The target is a bacterial HEPN AbiU2-like domain-containing protein.

Target sequence: MDMDFSTKEAVEKYLPLMHELAIRIELVAQAFDGRLNLSPPYAREYAYFQFRRICELIALGCLQLHGDLPDAQTKTSRKEWNAEKIMKLLHRNHPHSFPQSSVRIKTADGWNIQGNSKPNALTLNEFKTLYAECSHVLHRGTISTVESSRDFTQSDYQKAVDWQSKIVDLMNEHLILRSNGRGMYMISMRTESGYPECSIVDIVNPGGLQVQTINLYVGDNIIHSYVANNKL

Starting nanobody, numbered sequentially: EVQLLESGGGLVQPGGSLRLSCAASGRTFSAQYLAWFRQAPGKERELVSEISVLGITYYADSVKGRFTISRDNSKNTLYLQMNSLKPEDTAVYYCNAVLNPNGGPEHYWGQGTLVTVSS

Here is the predicted structure of the unmutated complex.
């Protein structure tokens, strides 16, 4: 067990990444509805640029939250920026390291938290496919590739729209399971404040669960506020 | 392809409330801004409210504080809670989404639902 790892510090580093991710998701939507004044081929390329950054943010966020895994704190992992390699490293030690879409259902006795709640949510395999596709779409290619160019199609554009839908379904409300049954992180990308929040749910004995909620406020002066609870 | 179906309209007294729903079929709502428009008799269609993919909202000044837009992507549904209704709110209300079927933005509209506010 990593005695130096702090879930609170990890979340404080995670939330700025999620704030940036939320901005990028909204910019893609603005490109698709025409308000960025990009013609369709360039709106699509813009979307794939954002998708690449979004994949990188998801991977770096997971690296922060899974900092208690054996391979997550090495000099090699801290220098890794390739989103697929980061997720592969984390998956090796924690097969459930990737985010899950989530819903919180109120019950008579409290709350039921369900992962994988949206069937259209981006999967780890789709994440890898998307990340590779971003490289292909954004790479200008060889002169042979340019000379054999194919026309932009409606299905090319629709595929980008479909990727955005999967990303939103995954990330808007999500959870990330901690390894070895230690608990989870529960994230909402946009609260009523307009900023992301994360609840840390620890499994402790005695007393069952301990919950700490951390919010991010971003402005001229960064002000962190949170609500700490000892049970749900 | 995408079909938008509004419901929840009706006759209500001034000061009353209604909740409009827009059920969508298809898989594209999560990636799109969604909006409510309205059109009163003899007037141009106007934006009432809009909600972003992550829930950032906009309201026309005439409805701000009285109307609340929301979306439920798991049910593929858009809502408009209308409180403190006034006769000036009488209109056909339309659900709107922007789709890119031909590689550029096109507005898709529902059939509309009539809201009548009168004593």
């Amino acid at each position: 067990m990593d005695m130096d790892f702090s879930t609170k510090e990890a979340v404080e580093k995670y939330l700025p990444l999620m704030h940036e991710l939320a901005i990028r998701i909204e910019l893609v939507a603005q490109a698709f509805d025409g308000r960025l004044n990009l013609s369709p081929p360039y709106a699509r390329e813009y979307a794939y640029f954002q998708f690449r950054r979004i994949c990188e943010l998801i991977a770096l966020g997971c690296l922060q939250l899974h900092g208690d895994l054996p391979d997550a704190q090495t000099k090699t992992s801290r220098k890794e920026w390739n989103a697929e390699k980061i997720m592969k490293l984390l998956h090796r030690n924690h097969p459930h390291s990737f985010p899950q879409s989530s819903v919180r259902i109120k019950t008579a006795d409290g709350w039921n938290i369900q992962g994988n709640s949206k069937p259209n949510a981006l999967t780890l395999n789709e994440f890898k496919t998307l990340y590779a596709e971003c490289s292909h779409v954004l790479h200008r290619g060889t002169i042979s590739t340019v000379e054999s160019s194919r026309d932009f199609t409606q299905s090319d554009y629709q595929k980008a729209v479909d990727w955005q839908s999967k990303i939103v379904d995954l990330m808007n409300e999500h959870l990330i399971l901690r390894s070895n049954g230690r608990g989870m992180y529960m994230i909402s990308m946009r609260t009523e404040s307009g900023y992301p929040e994360c609840s840390i749910v620890d499994i402790v004995n005695p007393g069952g669960l301990q919950v700490q909620t951390i919010n991010l406020y971003v402005g001229d002066n960064i002000i962190h506020s949170y609500v700490a609870n000892n049970k749900l | 392809e995408v079909q938008l179906l509004e419901s929840g309209g009706g006759l209500v007294q001034p000061g009353g409330s209604l909740r409009l729903s827009c059920a969508a079929s298809g898989r594209t709502f999560s990636a799109q801004y969604l909006a409510w428009f309205r059109q009163a008799p003899g007037k141009e269609r106007e934006l009432v409210s809009e909600i972003s993919v992550l829930g950032i909202t906009y309201y026309a000044d005439s409805v701000k504080g009285r109307f609340t837009i929301s979306r439920d992507n798991s049910k593929n549904t858009l809502y408009l809670q209308m409180n403190s209704l006034k006769p000036e709110d009488t209109a056909v209300y339309y659900c709107n989404a922007v789709l890119n079927p031909n590689g550029g933005p096109e507005h898709y509209w529902g059939q509309g639902t009539l809201v009548t506010v009168s004593s």

All structures and effects on binding described here are computed predictions, not measurements.

Problem: Trial 1 combines N102Y and P105F in the binder's CDR3 loop, where N102 hydrogen-bonds to target Q154 and P105 rests against target D33. Would dropping this pair mean missing a better binder?

Solution: No, predicted binding declines sharply, and the starting design remains the reference, the best so far. The variant cannot be placed reliably on the target. Two aromatic rings may be too bulky here, but neither can be blamed alone.

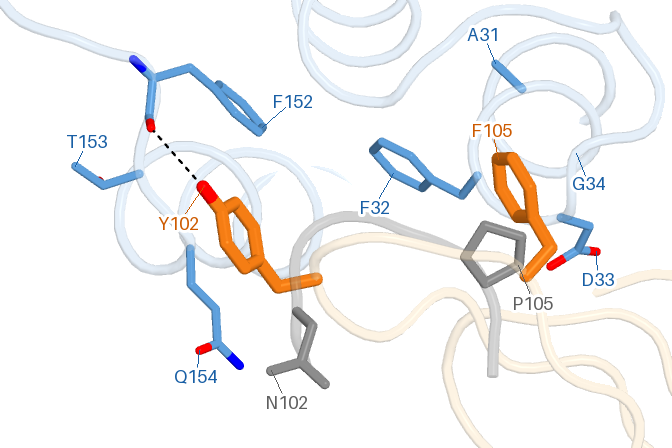
N102Y and P105F are shown with old side chains in gray, new ones in orange, and target residues including D33 and Q154 in blue. Throughout, dashed lines are the polar contacts of just the one model drawn; the text follows the consensus of the predictions, so the two can differ.

Problem: Binder N100, in CDR3, hydrogen-bonds to the backbone of target F32 and lies against target Y157. What is the binding verdict on N100L in trial 2?

Solution: Unfavorable: predicted binding is far weaker. No dependable pose emerges. Leucine is close to asparagine in size but its side chain cannot hydrogen-bond, so the loss of a polar anchor is the likely cause.

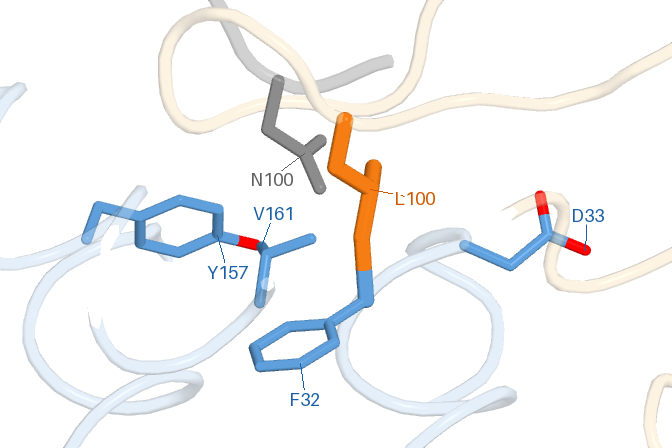
N100L is shown with target F32, D33, Y157 and V161.

Problem: Trial 3 pairs L34M, at a CDR1 position with no steady target contact, with N100R, which replaces the asparagine touching target F32 and Y157. Does the binder become less sticky?

Solution: Yes, it is predicted to be much less sticky, with no reliable pose. L34M may contribute, but the setbacks with both leucine and arginine suggest that this site prefers a short, neutral amide.

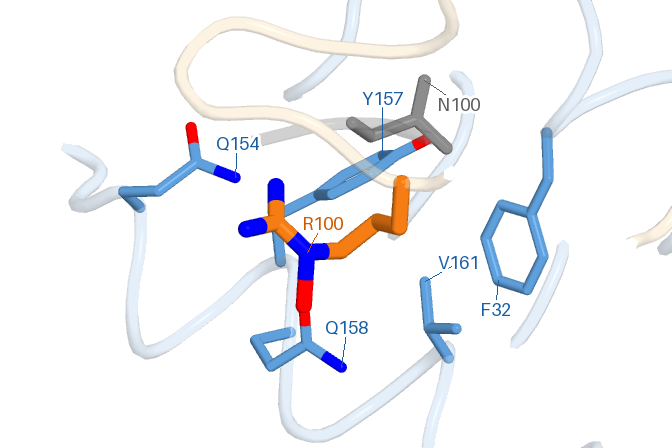
N100R is shown with target F32, Q154 and Y157.

Problem: Trial 4 makes Y33T in CDR1 and P101V in CDR3. Binder Y33 hydrogen-bonds to target E26 and Q30 and contacts A29, Q30 and R35, while binder P101 only grazes target Q154. Would dropping this variant mean missing a better binder?

Solution: Yes, keep it; it is predicted to bind better and becomes the reference. Binder T33 hydrogen-bonds to target D33, and V101 settles against target Q154 and Y157. Binder N100 gains a hydrogen bond to the backbone of target A31 and contacts with target F32 and D33, although N102 loses its bond to target Q154. Removing a bulky ring or a rigid proline may let CDR3 seat better.

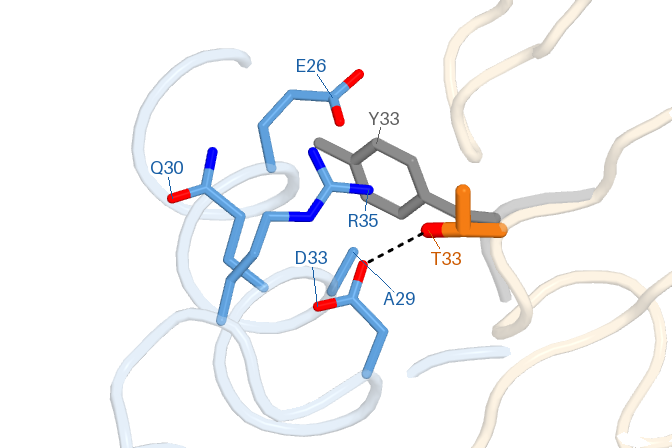
Y33T is shown with target E26, A29, Q30, D33 and R35.

Problem: In CDR2, binder S52 hydrogen-bonds to target E26, and V53 nestles against target A29 and V168. What is the verdict on S52G with V53L in trial 5?

Solution: Unfavorable: computed binding is far weaker. G52 holds no steady contact, and L53 now meets target I25, Q164 and V168. In CDR1, R27 loses its salt bridge to target D162, while T28 and S30 lose contact with target V161 and V168, respectively. The longer leucine may push CDR1 away, though the missing serine hydroxyl could matter as much.

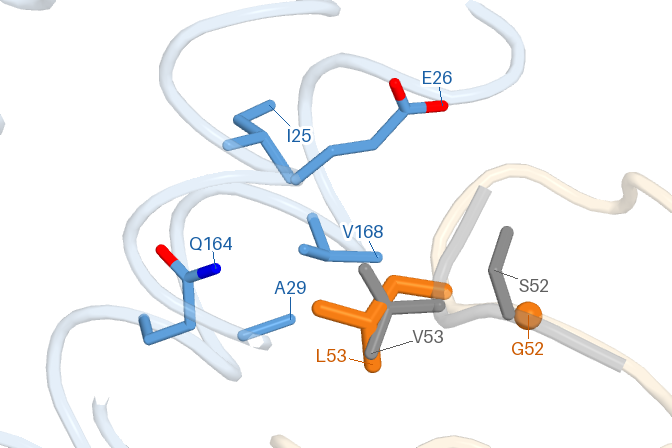
S52G and V53L are shown with target I25, E26, A29, Q164 and V168.

Problem: Binder L54, in CDR2, sits against target A22, I25, E26 and N172, and its backbone hydrogen-bonds to E26. With L54Y in trial 6, does the binder become less sticky?

Solution: Yes, far less sticky in the prediction. Y54 hydrogen-bonds to the target backbone at A22 and E26 and contacts I25, E26 and R190. It no longer packs against A22 or N172, and binder S30 loses contact with target S165. This patch seems to suit a compact aliphatic group better than a long ring with a polar tip.

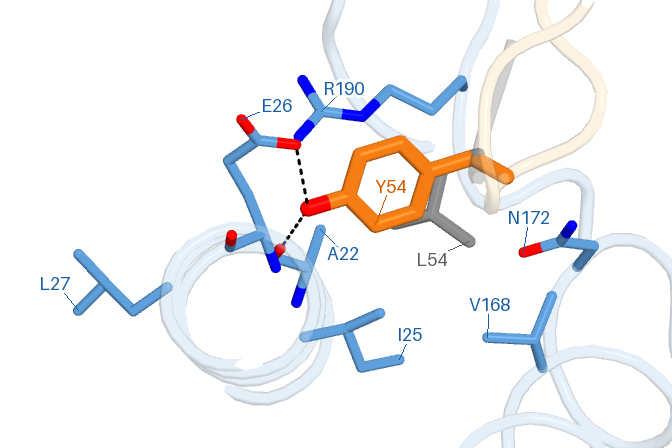
L54Y is shown with target A22, I25, E26, N172 and R190.

Problem: Trial 7 makes G55S in CDR2 and N102E in CDR3. Binder G55 brushes target R190, and N102 brushes target P40 and Q154. Would discarding the pair mean missing a better binder?

Solution: Yes, predicted binding improves, and both replacements join the reference. S55 has no steady target contact, E102 only skims target P40 and P41, and binder L99 loses contact with target V161. These contacts do not explain the gain.

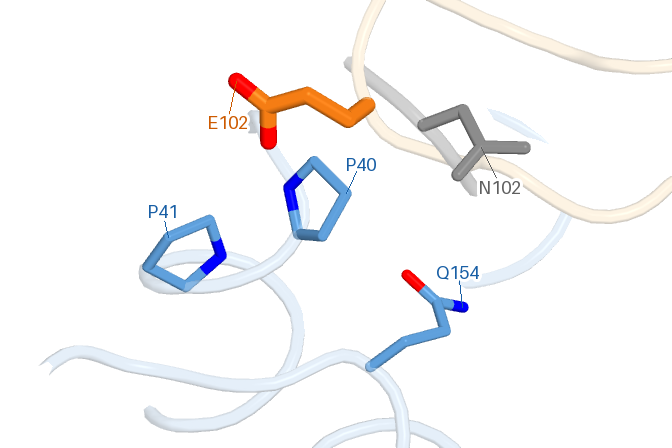
N102E is shown with target P40, P41 and Q154.

Problem: Trial 8 makes V53P, replacing the CDR2 valine that contacts target A29 and V168. What is the binding verdict?

Solution: Unfavorable: modelled binding is weaker. Proline keeps both contacts, but binder T33 stops packing against target D33, and N100 loses its bond to the backbone of target A31. Proline's constrained backbone may shift how the neighboring loops sit.

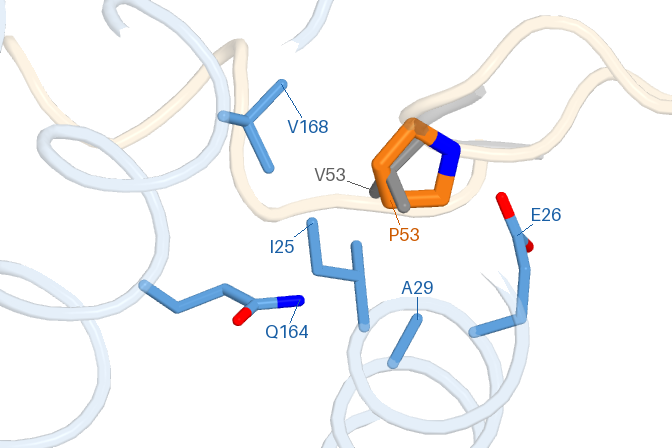
V53P is shown with target I25, A29 and V168.

Problem: Trial 9 combines E50D and V53T in CDR2. Binder E50 forms a salt bridge with target R35, and V53 touches target A29 and V168. Does the binder become less sticky?

Solution: Yes, it is expected to be far less sticky. D50 loses the salt bridge, and T53 retains only target V168. Binder T33 gains a hydrogen bond to target R35 but loses packing against target D33. Aspartate is probably too short to reach R35, and threonine may be too polar for its patch; the trial does not separate these effects.

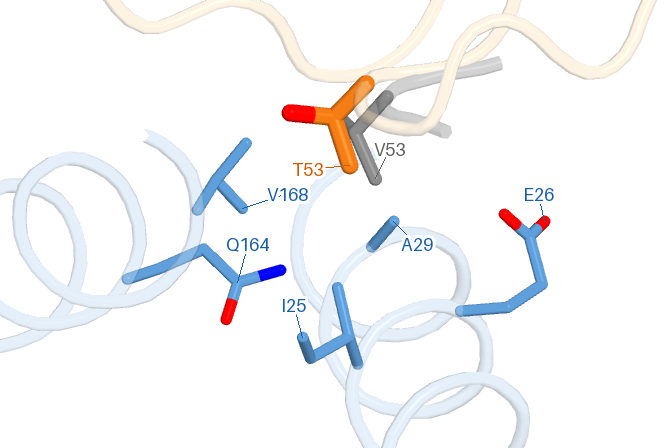
V53T is shown with target I25, A29 and V168.

Problem: Binder T33, in CDR1, both hydrogen-bonds to and presses against target D33. Would dropping trial 10, T33S, mean missing a better binder?

Solution: Yes, keep it as the new reference; predicted binding is stronger. S33 only lightly touches target A29, D33 and R35, and target Y157 loses both its contact with binder L99 and its hydrogen bond with the N100 backbone. A smaller side chain may ease crowding, but the contacts alone do not account for the improvement.

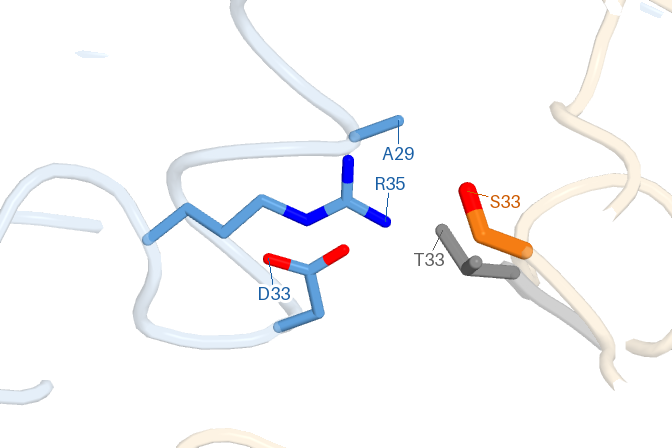
T33S is shown with target A29, D33 and R35.

Problem: Binder S55 in CDR2 grazes target E26, and P105 in CDR3 grazes target D33 and G34. What is the verdict on S55G with P105L in trial 11?

Solution: Unfavorable: predicted binding is much weaker. Both new residues keep the same faint contacts, and the binder's N100 backbone regains its bond to target Y157, so the contacts offer no explanation. Gaining glycine and losing proline could each loosen a loop.

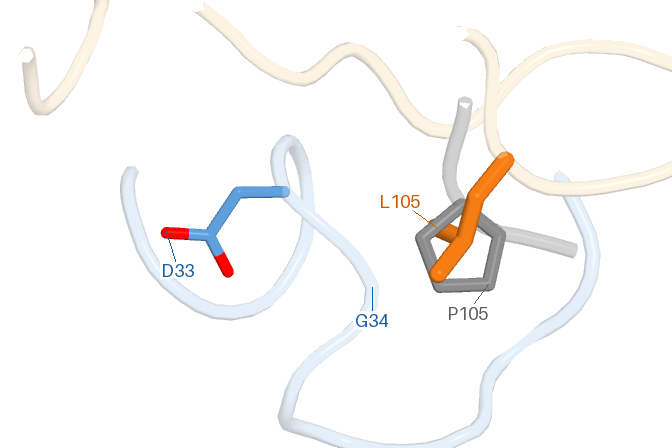
P105L is shown with target D33 and G34.

Problem: Binder R27, in CDR1, forms a salt bridge with target D162. With R27E in trial 12, does the binder become less sticky?

Solution: Yes, predicted stickiness falls steeply, and the variant has no trustworthy pose. Reversing the charge probably turns attraction to D162 into repulsion.

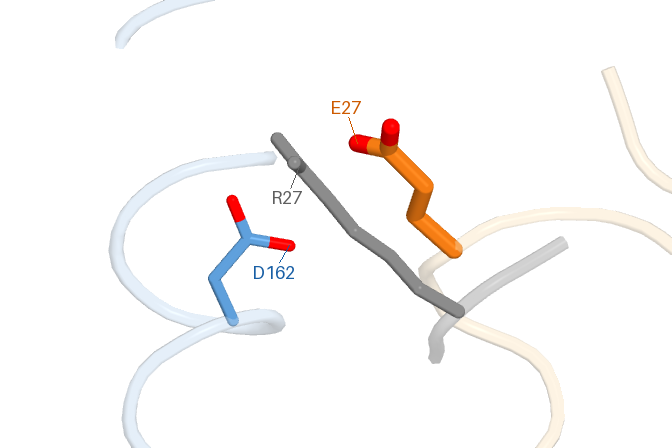
R27E is laid onto the earlier design's pose beside target D162.

Problem: Binder T28, in CDR1, lies against target V161 and D162. Would leaving out trial 13, T28I, mean missing a better binder?

Solution: No, drop it; computed binding declines. I28 keeps target V161 but loses D162. Binder S30 also loses target V168, while V53 gains contact with target E26. A small polar residue likely suits this partly charged surface better than a larger hydrophobic one.

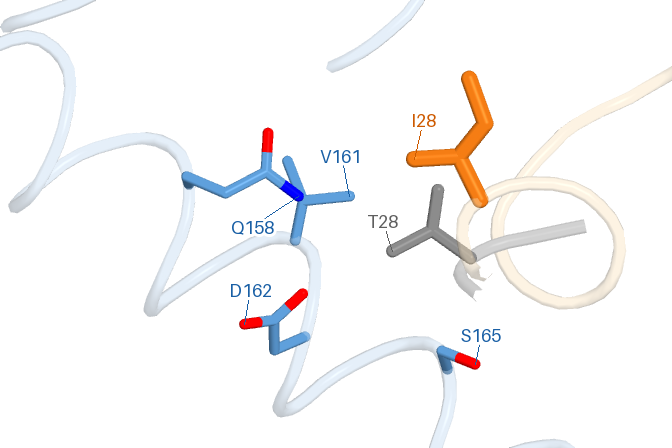
T28I is shown with target Q158, V161, D162 and S165.

Problem: Binder S33 in CDR1 lightly touches target A29, D33 and R35, and P105 in CDR3 skims target D33 and G34. What is the verdict on S33T with P105L in trial 14?

Solution: Unfavorable: predicted binding is weaker. T33 recovers its hydrogen bond and packing with target D33, while L105 remains peripheral. Binder N100 regains its backbone bond to target Y157 but loses contact with target D33. The result agrees with trial 10's preference for serine, although P105L may also contribute.

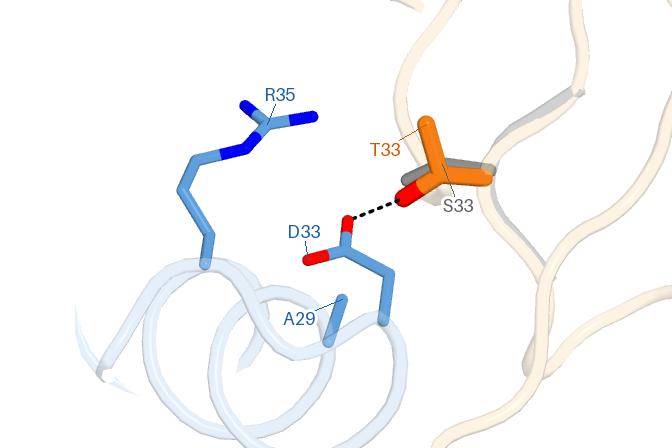
S33T is shown with target A29, D33 and R35.

The best design overall is the reference from trial 10, which carries Y33S, G55S, P101V and N102E. It is predicted to bind far better than the start, and its interface is modelled with confidence.

Final sequence: EVQLLESGGGLVQPGGSLRLSCAASGRTFSAQSLAWFRQAPGKERELVSEISVLSITYYADSVKGRFTISRDNSKNTLYLQMNSLKPEDTAVYYCNAVLNVEGGPEHYWGQGTLVTVSS

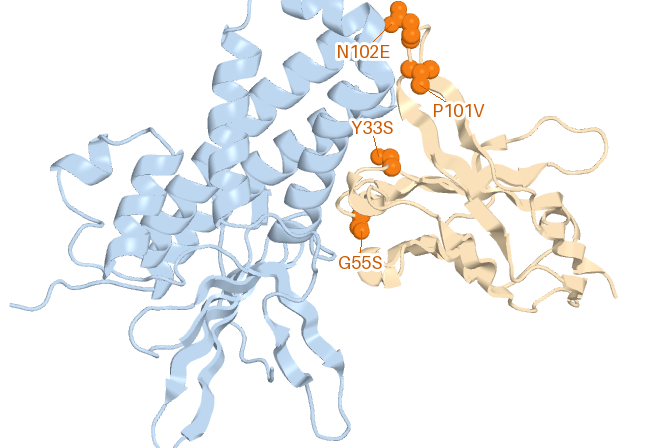
The final complex is shown with the target in pale blue, the binder in pale orange, and side chains that differ from the start as orange spheres.

Against this target, the predictions favor a binder with two salt bridges, from R27 to target D162 and from E50 to target R35. They favor aliphatic side chains of the existing size in CDR2, with V53 against target A29 and V168 and L54 against target A22, I25, E26 and N172. Compact polar residues complete the modelled fit: S30 bonds to target D169, S52 bonds to target E26, T28 rests on target V161 and D162, and N100 bonds to the target backbone at A31, F32 and L38.

At binder position 33, the predictions prefer serine to threonine, even though it touches less. S55, V101 and E102 are supported only as parts of paired replacements, and the case for keeping E50, S52 and P105 likewise rests on pairs. The clearest things to avoid, as predicted by single replacements in the binder, are a negative charge at 27, isoleucine at 28, proline at 53, tyrosine at 54 and leucine in place of the amide at 100.